# Nanobody recognition of a bacterial VWA domain-containing protein

The target is a bacterial protein containing a von Willebrand factor A (VWA) domain, and the sequence shown may be just one domain of it.

Target sequence: MAGQGMGEYCVDIVMCIDATGSMAPIIDEVKKNAISFYEKFIESMEENDKEVETLRIKVIAFRDYGCDSEPMIESQFFTLPEGNDEFRAFVNGIEAKGGGDTPENALEAIALALKSDWTTGGAKRRHVILVFSDAPALPLGARASSSSYPSGMPADIAQLGAWWEATDQTLGSNYQAKAGRLVAFVPNAEPWTELQAWNRYWPAFSPAGTGLPDVDIQSAIDLVVGSF

Starting nanobody: QVQLQESGGGLVQPGGSLRLSCAASGFTVRSYGMNWVRQAPGEGREWVSSIRGGGGFTYYADSVKGRFTIARDNVKNTLYLLMDSLKSDDTAVYYCARSIYQFTRNLEDYDSWGQGTQVTVSS

Backbone model:
Amino acid sequence: MAGQGMGEYCVDIVMCIDATGSMAPIIDEVKKNAISFYEKFIESMEENDKEVETLRIKVIAFRDYGCDSEPMIESQFFTLPEGNDEFRAFVNGIEAKGGGDTPENALEAIALALKSDWTTGGAKRRHVILVFSDAPALPLGARASSSSYPSGMPADIAQLGAWWEATDQTLGSNYQAKAGRLVAFVPNAEPWTELQAWNRYWPAFSPAGTGLPDVDIQSAIDLVVGSF
Amino acid sequence: QVQLQESGGGLVQPGGSLRLSCAASGFTVRSYGMNWVRQAPGEGREWVSSIRGGGGFTYYADSVKGRFTIARDNVKNTLYLLMDSLKSDDTAVYYCARSIYQFTRNLEDYDSWGQGTQVTVSS
């Protein structure tokens, strides 16, 4: 029997969305596609001769720790398709507001994502961090005096990179570097350009400050699947 | 059914230490944001500490930073609050709660609560 069931993927996606006002169209795009996300993902995997055992998605809506009462709004993982309604309901609760031209705490959102409760099951695993932002990111720790800033954040991008490679014991999560994929719809600006030194990073650059006018959910799914 | 049960409270002298436990059932503490909240006599509920799901990020109210430590044992499915250098102002009923988000200080976002355990700090 050729290939059926062998090499099935257990896929976890942490979707990190810049929830500032300019990002409302992306949040709306995720809302519109929440129910169909699983089927679109399966179709893209099948087009690449890949089979899915499990698909889970978590959302982190991020802003600025210094300017917002709730700078990070983070769900649990939803197992799809069973959790389609819960996934949509969470995204419906995200307000696209604030921000203006200022950078947000996207690197902290990546750090939160790395500390997720990632699956260790299955023959093949993918620990995907999917980022949507139209702005540069604040340096790690720039907002460390904020009352909502957690203890245990990495000190700088070099330490975050060591978390990404699973070589720093302070990470303390079940993230597996071989499974890691960082897929980013972001501007051609710092730090997104600096991250090109990282393994397993797939940026899709757009002009800074223009929103993400040509990004849709199918394009995001296809880039994620292409990174496998 | 989600259930939370606190234990470990008691009477201590100022400067003393206690460890509170919160045994959870019906869900996995590893996957959720978990919180300690306290209520002093005649006061409203006050957020104390949180730990998000997955690995290790922790949060503390300014009044307890450096003295309290939140911890989790995923094998026992149990949340802890380690309390050192206790002061009379720490006298309260301490509650364990699960949040609908991985981290929030807004108590309206807590969907499950324990019954509380009394901590009394007096000489």
């Amino acid at each position: 029997m050729a290939g059926q069931g062998m090499g099935e993927y257990c896929v976890d996606i942490v979707m990190c969305i810049d929830a500032t006002g300019s990002m409302a169209p992306i949040i709306d795009e995720v809302k519109k596609n929440a129910i169909s996300f699983y089927e679109k993902f399966i179709e893209s995997m099948e087009e690449n001769d890949k089979e899915v055992e499990t698909l889970r998605i978590k959302v982190i809506a991020f802003r600025d720790y210094g300017c917002d009462s709730e700078p990070m709004i983070e769900s649990q993982f939803f197992t799809l398709p069973e959790g389609n309604d819960e996934f949509r309901a969470f995204v419906n609760g995200i307000e696209a507001k604030g921000g203006g031209d200022t950078p947000e705490n996207a690197l902290e959102a990546i750090a939160l994502a790395l500390k997720s409760d990632w699956t260790t099951g299955g023959a093949k695993r993918r620990h995907v961090i999917l980022v949507f932002s139209d702005a540069p990111a604040l340096p790690l720790g720039a907002r460390a005096s904020s009352s909502s800033y957690p203890s245990g954040m990495p000190a700088d991008i070099a330490q975050l990179g060591a978390w990404w490679e699973a070589t720093d014991q302070t990470l303390g999560s079940n993230y597996q570097a071989k499974a890691g994929r960082l897929v980013a719809f972001v501007p051609n600006a710092e730090p997104w350009t600096e991250l090109q030194a990282w393994n397993r990073y797939w940026p899709a650059f757009s002009p800074a400050g223009t929103g993400l006018p040509d990004v849709d959910i199918q394009s995001a799914i296809d880039l994620v699947v292409g990174s496998f | 059914q989600v259930q939370l049960q606190e234990s470990g409270g008691g009477l201590v002298q100022p400067g003393g230490s206690l460890r509170l436990s919160c045994a959870a059932s019906g869900f996995t503490v590893r996957s959720y944001g978990m919180n300690w909240v306290r209520q002093a006599p005649g006061e409203g509920r006050e957020w104390v500490s949180s730990i998000r799901g997955g690995g290790g990020f922790t949060y503390y109210a300014d009044s307890v930073k450096g003295r309290f430590t939140i911890a989790r044992d995923n094998v026992k499915n149990t949340l802890y609050l380690l309390m050192d250098s206790l002061k009379s102002d720490d006298t309260a009923v301490y509650y364990c709660a699960r949040s609908i988000y991985q981290f929030t200080r807004n108590l309206e976002d807590y969907d499950s609560w324990g019954q509380g355990t009394q901590v009394t700090v007096s000489s």

The site spans the target's Met72–Glu74 strand, helical residues including Phe90, Leu112 and Lys115, and loops bearing Asp117 and Pro150. The nanobody's binding loops divide this surface: CDR1 meets Asp117, CDR2 covers Leu112 and Pro150, and CDR3 lies against the strand. Numbering is sequential along each chain and follows no antibody scheme.

All structures and outcomes here are computed, and none is measured experimentally. Each mutant is made from, and compared with, the best design so far, called the working design.

## 1. S31R

This CDR1 mutant ranks worse and is set aside. Binder Ser31 hydrogen-bonds to target Asp117. Arginine makes a salt bridge there instead, but also approaches target Arg56, while binder Arg30 loses its packing against Asp117. Repulsion and lost packing may outweigh both the bridge and new hydrogen bonds from CDR3.

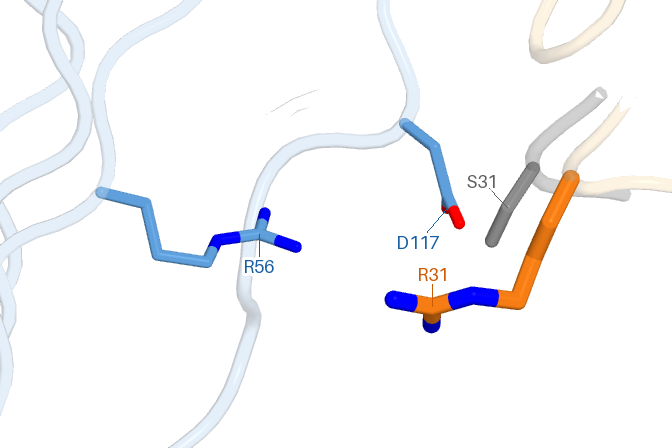
S31R beside target Arg56 and Asp117, with the old side chain gray, the new one orange and target residues blue. Throughout, dashed lines are the polar contacts of just the one model drawn; the text counts only contacts that most of the models share.

## 2. G55N/G56R

Predicted binding is far weaker with these CDR2 substitutions. Binder Gly55 shares a backbone hydrogen bond with target Lys115, which Gly56 just grazes. The mutant cannot be placed reliably, perhaps because the loop needs glycine's small size or flexibility at one or both positions.

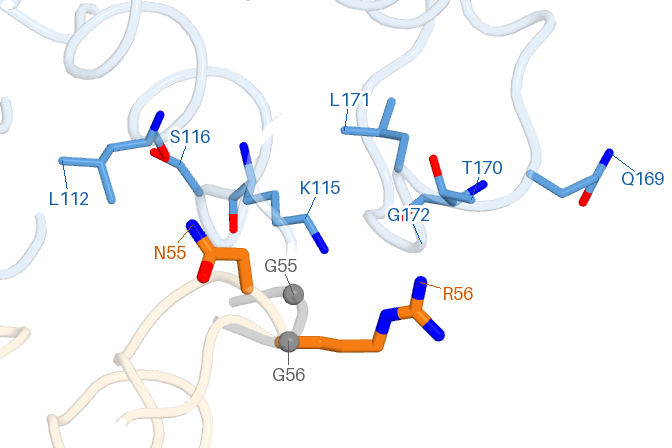
G55N/G56R laid onto the working design's pose, near target Leu112, Lys115, Ser116 and Gln169–Gly172.

## 3. F57Y

Predicted affinity falls sharply with F57Y. Binder Phe57, in CDR2, occupies a largely nonpolar patch including target Leu112, Pro150, Met153 and Trp163. Tyrosine adds only a hydroxyl, yet no convincing complex results. Burying that polar group in a tight space is a plausible cost.

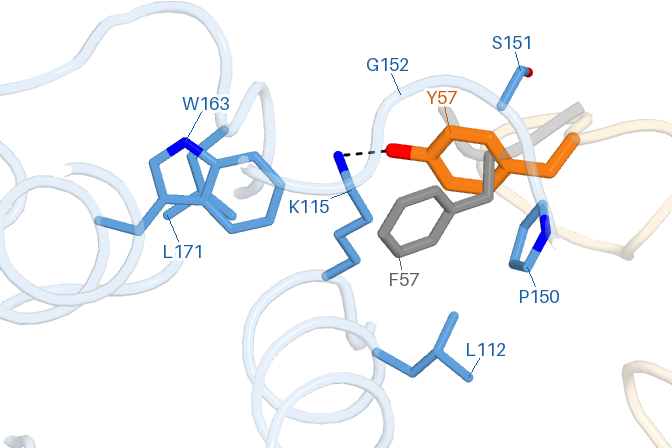
F57Y among target Leu112, Lys115, Pro150 and Trp163.

## 4. G53F/F103Y

The double mutant ranks far worse. In the working design, CDR2 Gly53 brushes target Lys115 and CDR3 Phe103 brushes target Met72. Both substitutions add bulk, but with the mutant's placement uncertain, these faint contacts do not explain the loss.

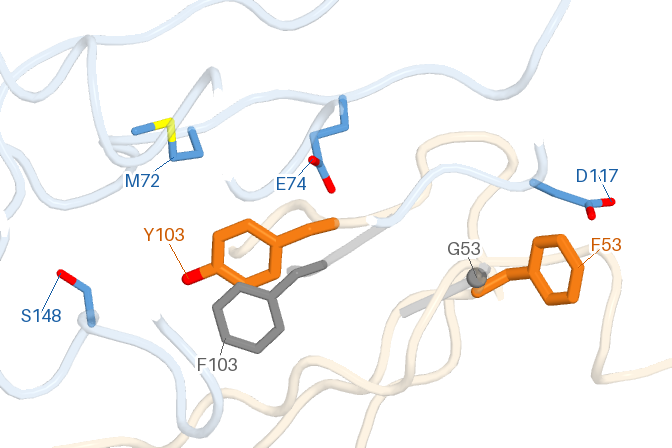
G53F/F103Y with target Met72, Glu74, Asp117 and Ser148.

## 5. R30V/N106H

Predicted binding is essentially unchanged, so the starting nanobody remains the working design. In CDR1, Val30 still packs against target Asp117 but gives up arginine's salt bridge. In CDR3, His106 skims target Glu70, where asparagine has no lasting contact. The bridge seems dispensable, unless histidine masks its loss.

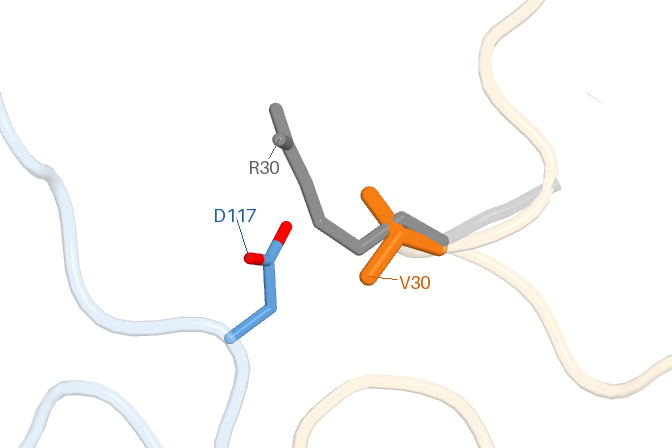
R30V beside target Asp117.

## 6. Y32I/F57M

The modelled interaction gets stronger, and Y32I/F57M becomes the working design. CDR1 Tyr32 has no consistent partner, whereas isoleucine rests against target Gln76. Binder Met57 keeps phenylalanine's contacts except for target Ala111. The binder's Gly56 backbone gains a hydrogen bond to target Lys115, while Ser31 loses its bond to target Asp117. New packing, a more adaptable side chain at 57, or both could be responsible.

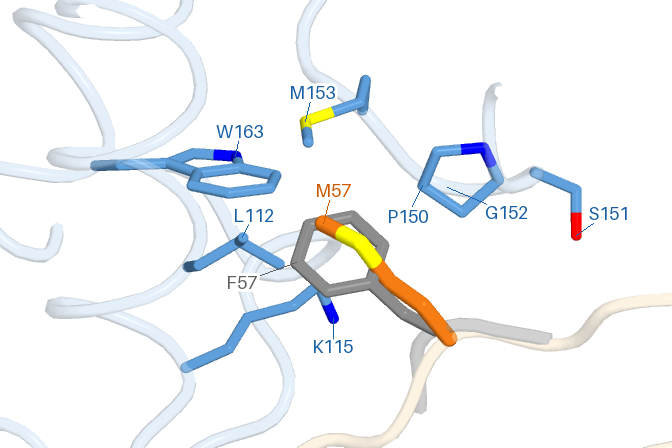
F57M among target Leu112, Lys115, Pro150, Met153 and Trp163.

## 7. Y59I/Q102K

With this pair, predicted binding is greatly reduced. CDR2 Tyr59 lies against target Pro150, and CDR3 Gln102 hydrogen-bonds to the backbone of target Glu74 and Ser75. The mutant has no dependable binding geometry. Isoleucine may lack the ring's reach, and lysine replaces a neutral amide with a charge that may fit poorly.

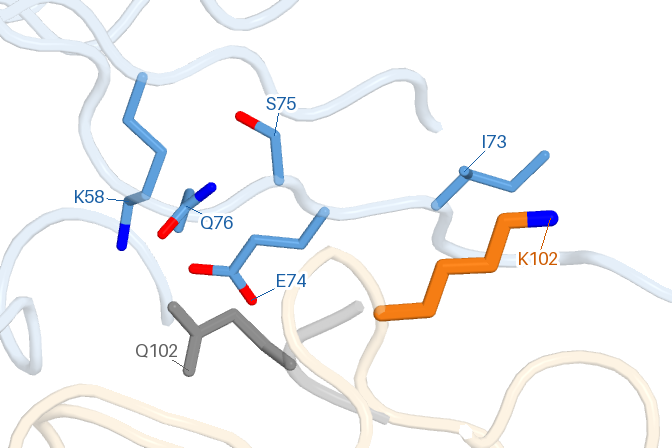
Q102K laid onto the working design's pose, near target Lys58 and Ile73–Gln76.

## 8. M57V/Q102N

Predicted affinity rises, and both substitutions are carried forward. Binder Asn102 keeps glutamine's contacts, adds a hydrogen bond to target Glu74, and packs against Ser75 and Gln76. The smaller binder Val57 retains only target Leu112 and Pro150.

The nanobody shifts, losing the bonds from Gly55 and Gly56 to target Lys115 but bringing framework Trp47 onto target Ser148 and Tyr59 onto target Met72. The shorter side chains may together allow a closer fit along the strand.

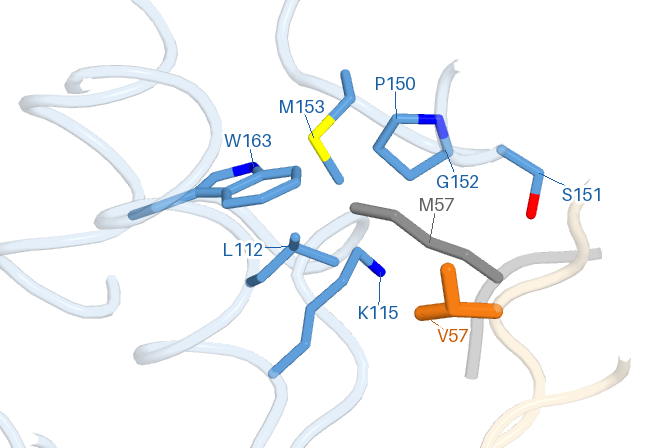
M57V among target Leu112, Lys115, Pro150, Met153 and Trp163.

## 9. N102Q/F103I

This CDR3 mutant ranks far worse. Binder Asn102 and Phe103 both make backbone hydrogen bonds with target Glu74, and the ring rests on target Met72. No credible complex emerges after substitution. A longer amide or a side chain branched close to the backbone could disturb this pairing.

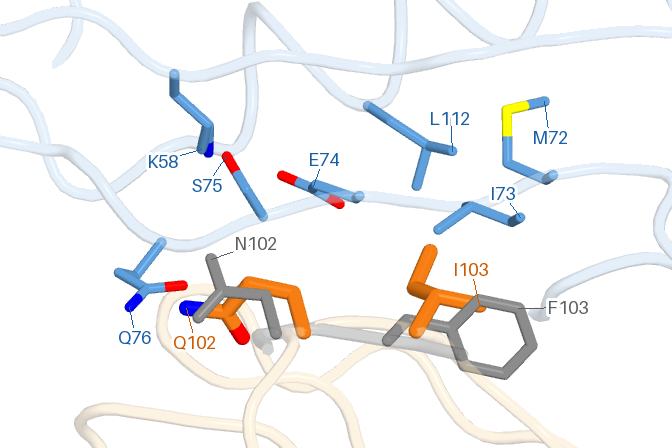
N102Q/F103I with target Lys58, Met72–Gln76 and Leu112.

## 10. R52L/V57F

The modelled interaction gets much weaker with R52L/V57F. CDR2 Arg52 forms a salt bridge with target Glu74 and a hydrogen bond to the Leu112 backbone, and leucine can make neither. Binder Phe57 regains its broad packing, but binder Thr58 loses hydrogen bonds to target Ser151 and Trp47 leaves target Ser148. Either substitution could account for the decline.

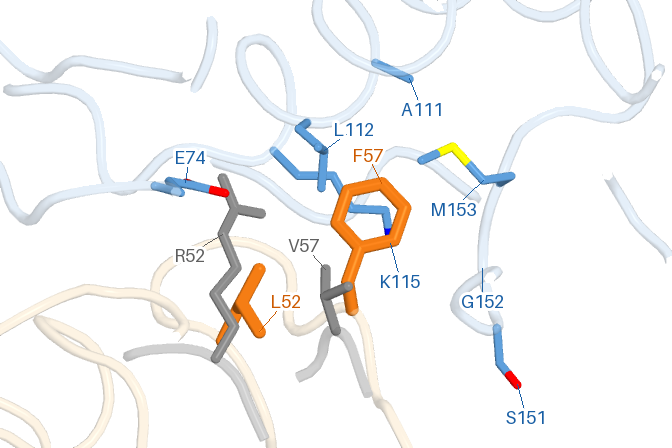
R52L/V57F with target Glu74, Leu112, Lys115 and Ser151.

## 11. V57F

V57F alone makes predicted binding far weaker. Binder Val57 sits against target Leu112 and Pro150, while the mutant finds no reliable position. The starting design accommodates phenylalanine here, so the ring probably conflicts with the shifted arrangement. This substitution could also explain the preceding mutant's decline.

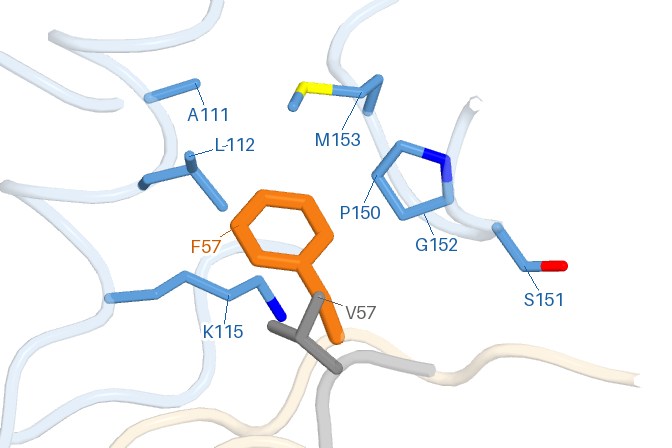
V57F among target Ala111, Leu112, Lys115 and Pro150–Met153.

## 12. Y101L/F103Y

Predicted affinity falls steeply for this CDR3 pair. Binder Tyr101 contacts target Ser75 and Phe90, and binder Phe103 contacts target Met72. The mutant's orientation is unresolved, so the possible costs of removing one ring and making the other more polar cannot be separated.

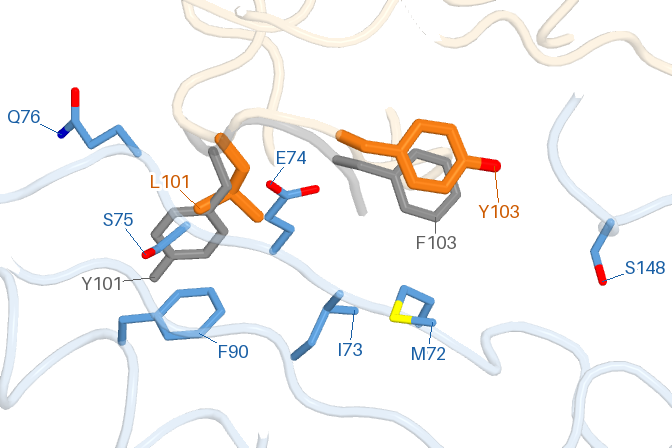
Y101L/F103Y with target Met72–Gln76, Phe90 and Ser148.

## 13. G55S/T58I

These CDR2 substitutions leave the design ranking far worse. Binder Gly55 now has no persistent contact, but Thr58 bonds to target Ser151 through both backbone and side chain. The mutant yields no trustworthy complex. Isoleucine lacks threonine's hydroxyl, a likely cost, although serine could also restrict the loop.

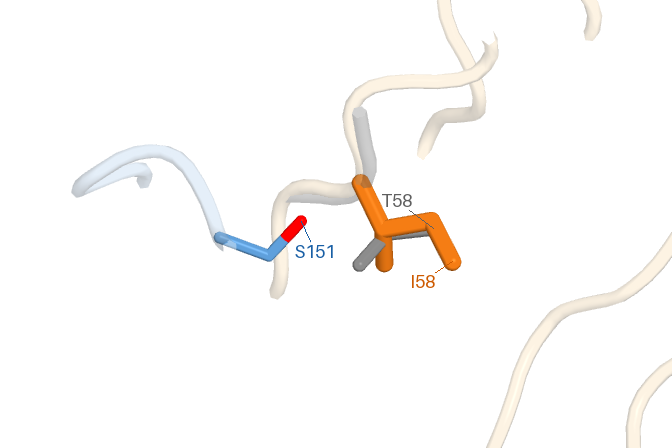
T58I laid onto the working design's pose, beside target Ser151.

## 14. G53S/Y101L

Predicted binding is sharply reduced by G53S/Y101L. Binder position 53 makes no stable contact before or after, and Leu101 meets target Ser75 and Phe90 as tyrosine does. Elsewhere, some packing is gained and binder Asp62 loses a backbone hydrogen bond to target Ser147. These modest changes do not explain so large a drop.

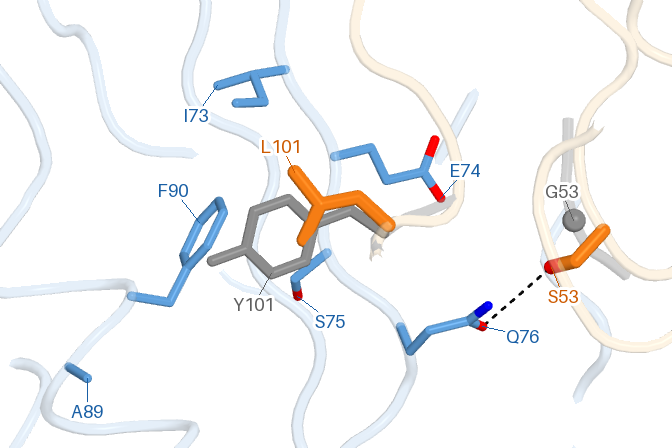
G53S/Y101L with target Ile73–Gln76, Ala89 and Phe90.

## 15. R52T/Y101L

For R52T/Y101L, the modelled interaction is much weaker. Binder Thr52 scarcely reaches target Glu74, losing arginine's salt bridge and its bond to target Leu112. Binder Leu101 keeps tyrosine's partners, but Trp47 and Tyr59 lose packing. The missing bridge is a plausible cause, though Y101L may contribute.

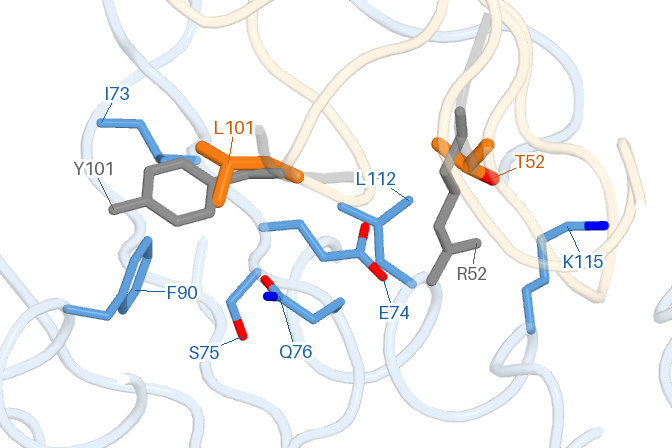
R52T/Y101L with target Glu74, Ser75, Phe90 and Leu112.

## 16. D109Y

Predicted binding is improved, and D109Y is kept. CDR3 Asp109 has no regular partner in the working design, whereas tyrosine packs against target Ile73. Binder Arg105 gains contacts with target Glu70 and Ser148, and framework Lys65 bonds to the backbone of target Ala144. Covering nonpolar surface probably helps, as may removing a negative charge that lies near target Glu70 in the starting design.

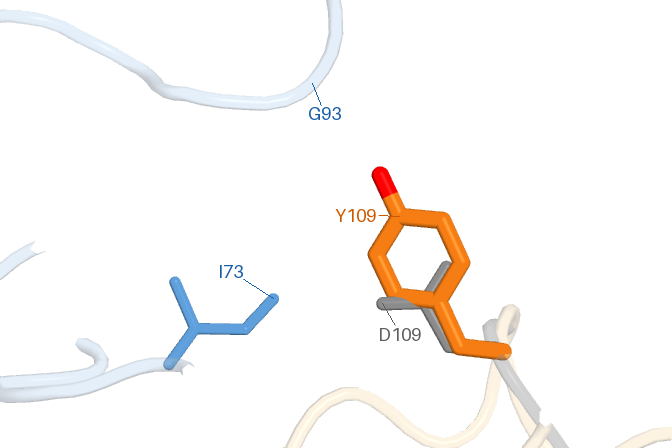
D109Y beside target Ile73 and Gly93.

## What the target wants from a binder

The best design overall carries Y32I/F57V/Q102N/D109Y. It ranks far better than the starting nanobody, and its interface is predicted with confidence.

Final sequence: QVQLQESGGGLVQPGGSLRLSCAASGFTVRSIGMNWVRQAPGEGREWVSSIRGGGGVTYYADSVKGRFTIARDNVKNTLYLLMDSLKSDDTAVYYCARSIYNFTRNLEYYDSWGQGTQVTVSS

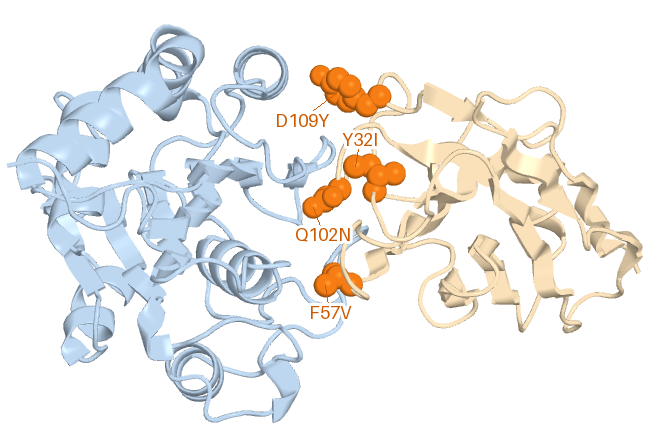
The final complex, with the target pale blue, the binder pale orange and side chains that differ from the start as orange spheres.

The predictions favor a CDR3 that pairs its backbone with target Glu74 and surrounds that pairing with packing. The binder has a short amide at 102, rings at 101, 103 and 109 against target Phe90, Met72 and Ile73 respectively, and an aliphatic residue at 32 against target Gln76. Of the retained substitutions, only D109Y produces a gain as a single mutant, though reversal also supports Val57.

In CDR2, they favor arginine at 52 to reach target Glu74, a small nonpolar residue at 57 against target Leu112 and Pro150, threonine at 58 to bond with target Ser151, and tyrosine at 59 for packing. The preferences at 32, 52, 58, 59 and 101–103 rest on paired substitutions and remain inferences.

They disfavor arginine at binder position 31, tyrosine at 57, and phenylalanine at 57 once the nanobody has shifted. Every mutant that replaces binder Gly53, Gly55, Gly56, Tyr101 or Phe103 also ranks far worse, always with a second substitution present, so these glycines and rings are best left in place.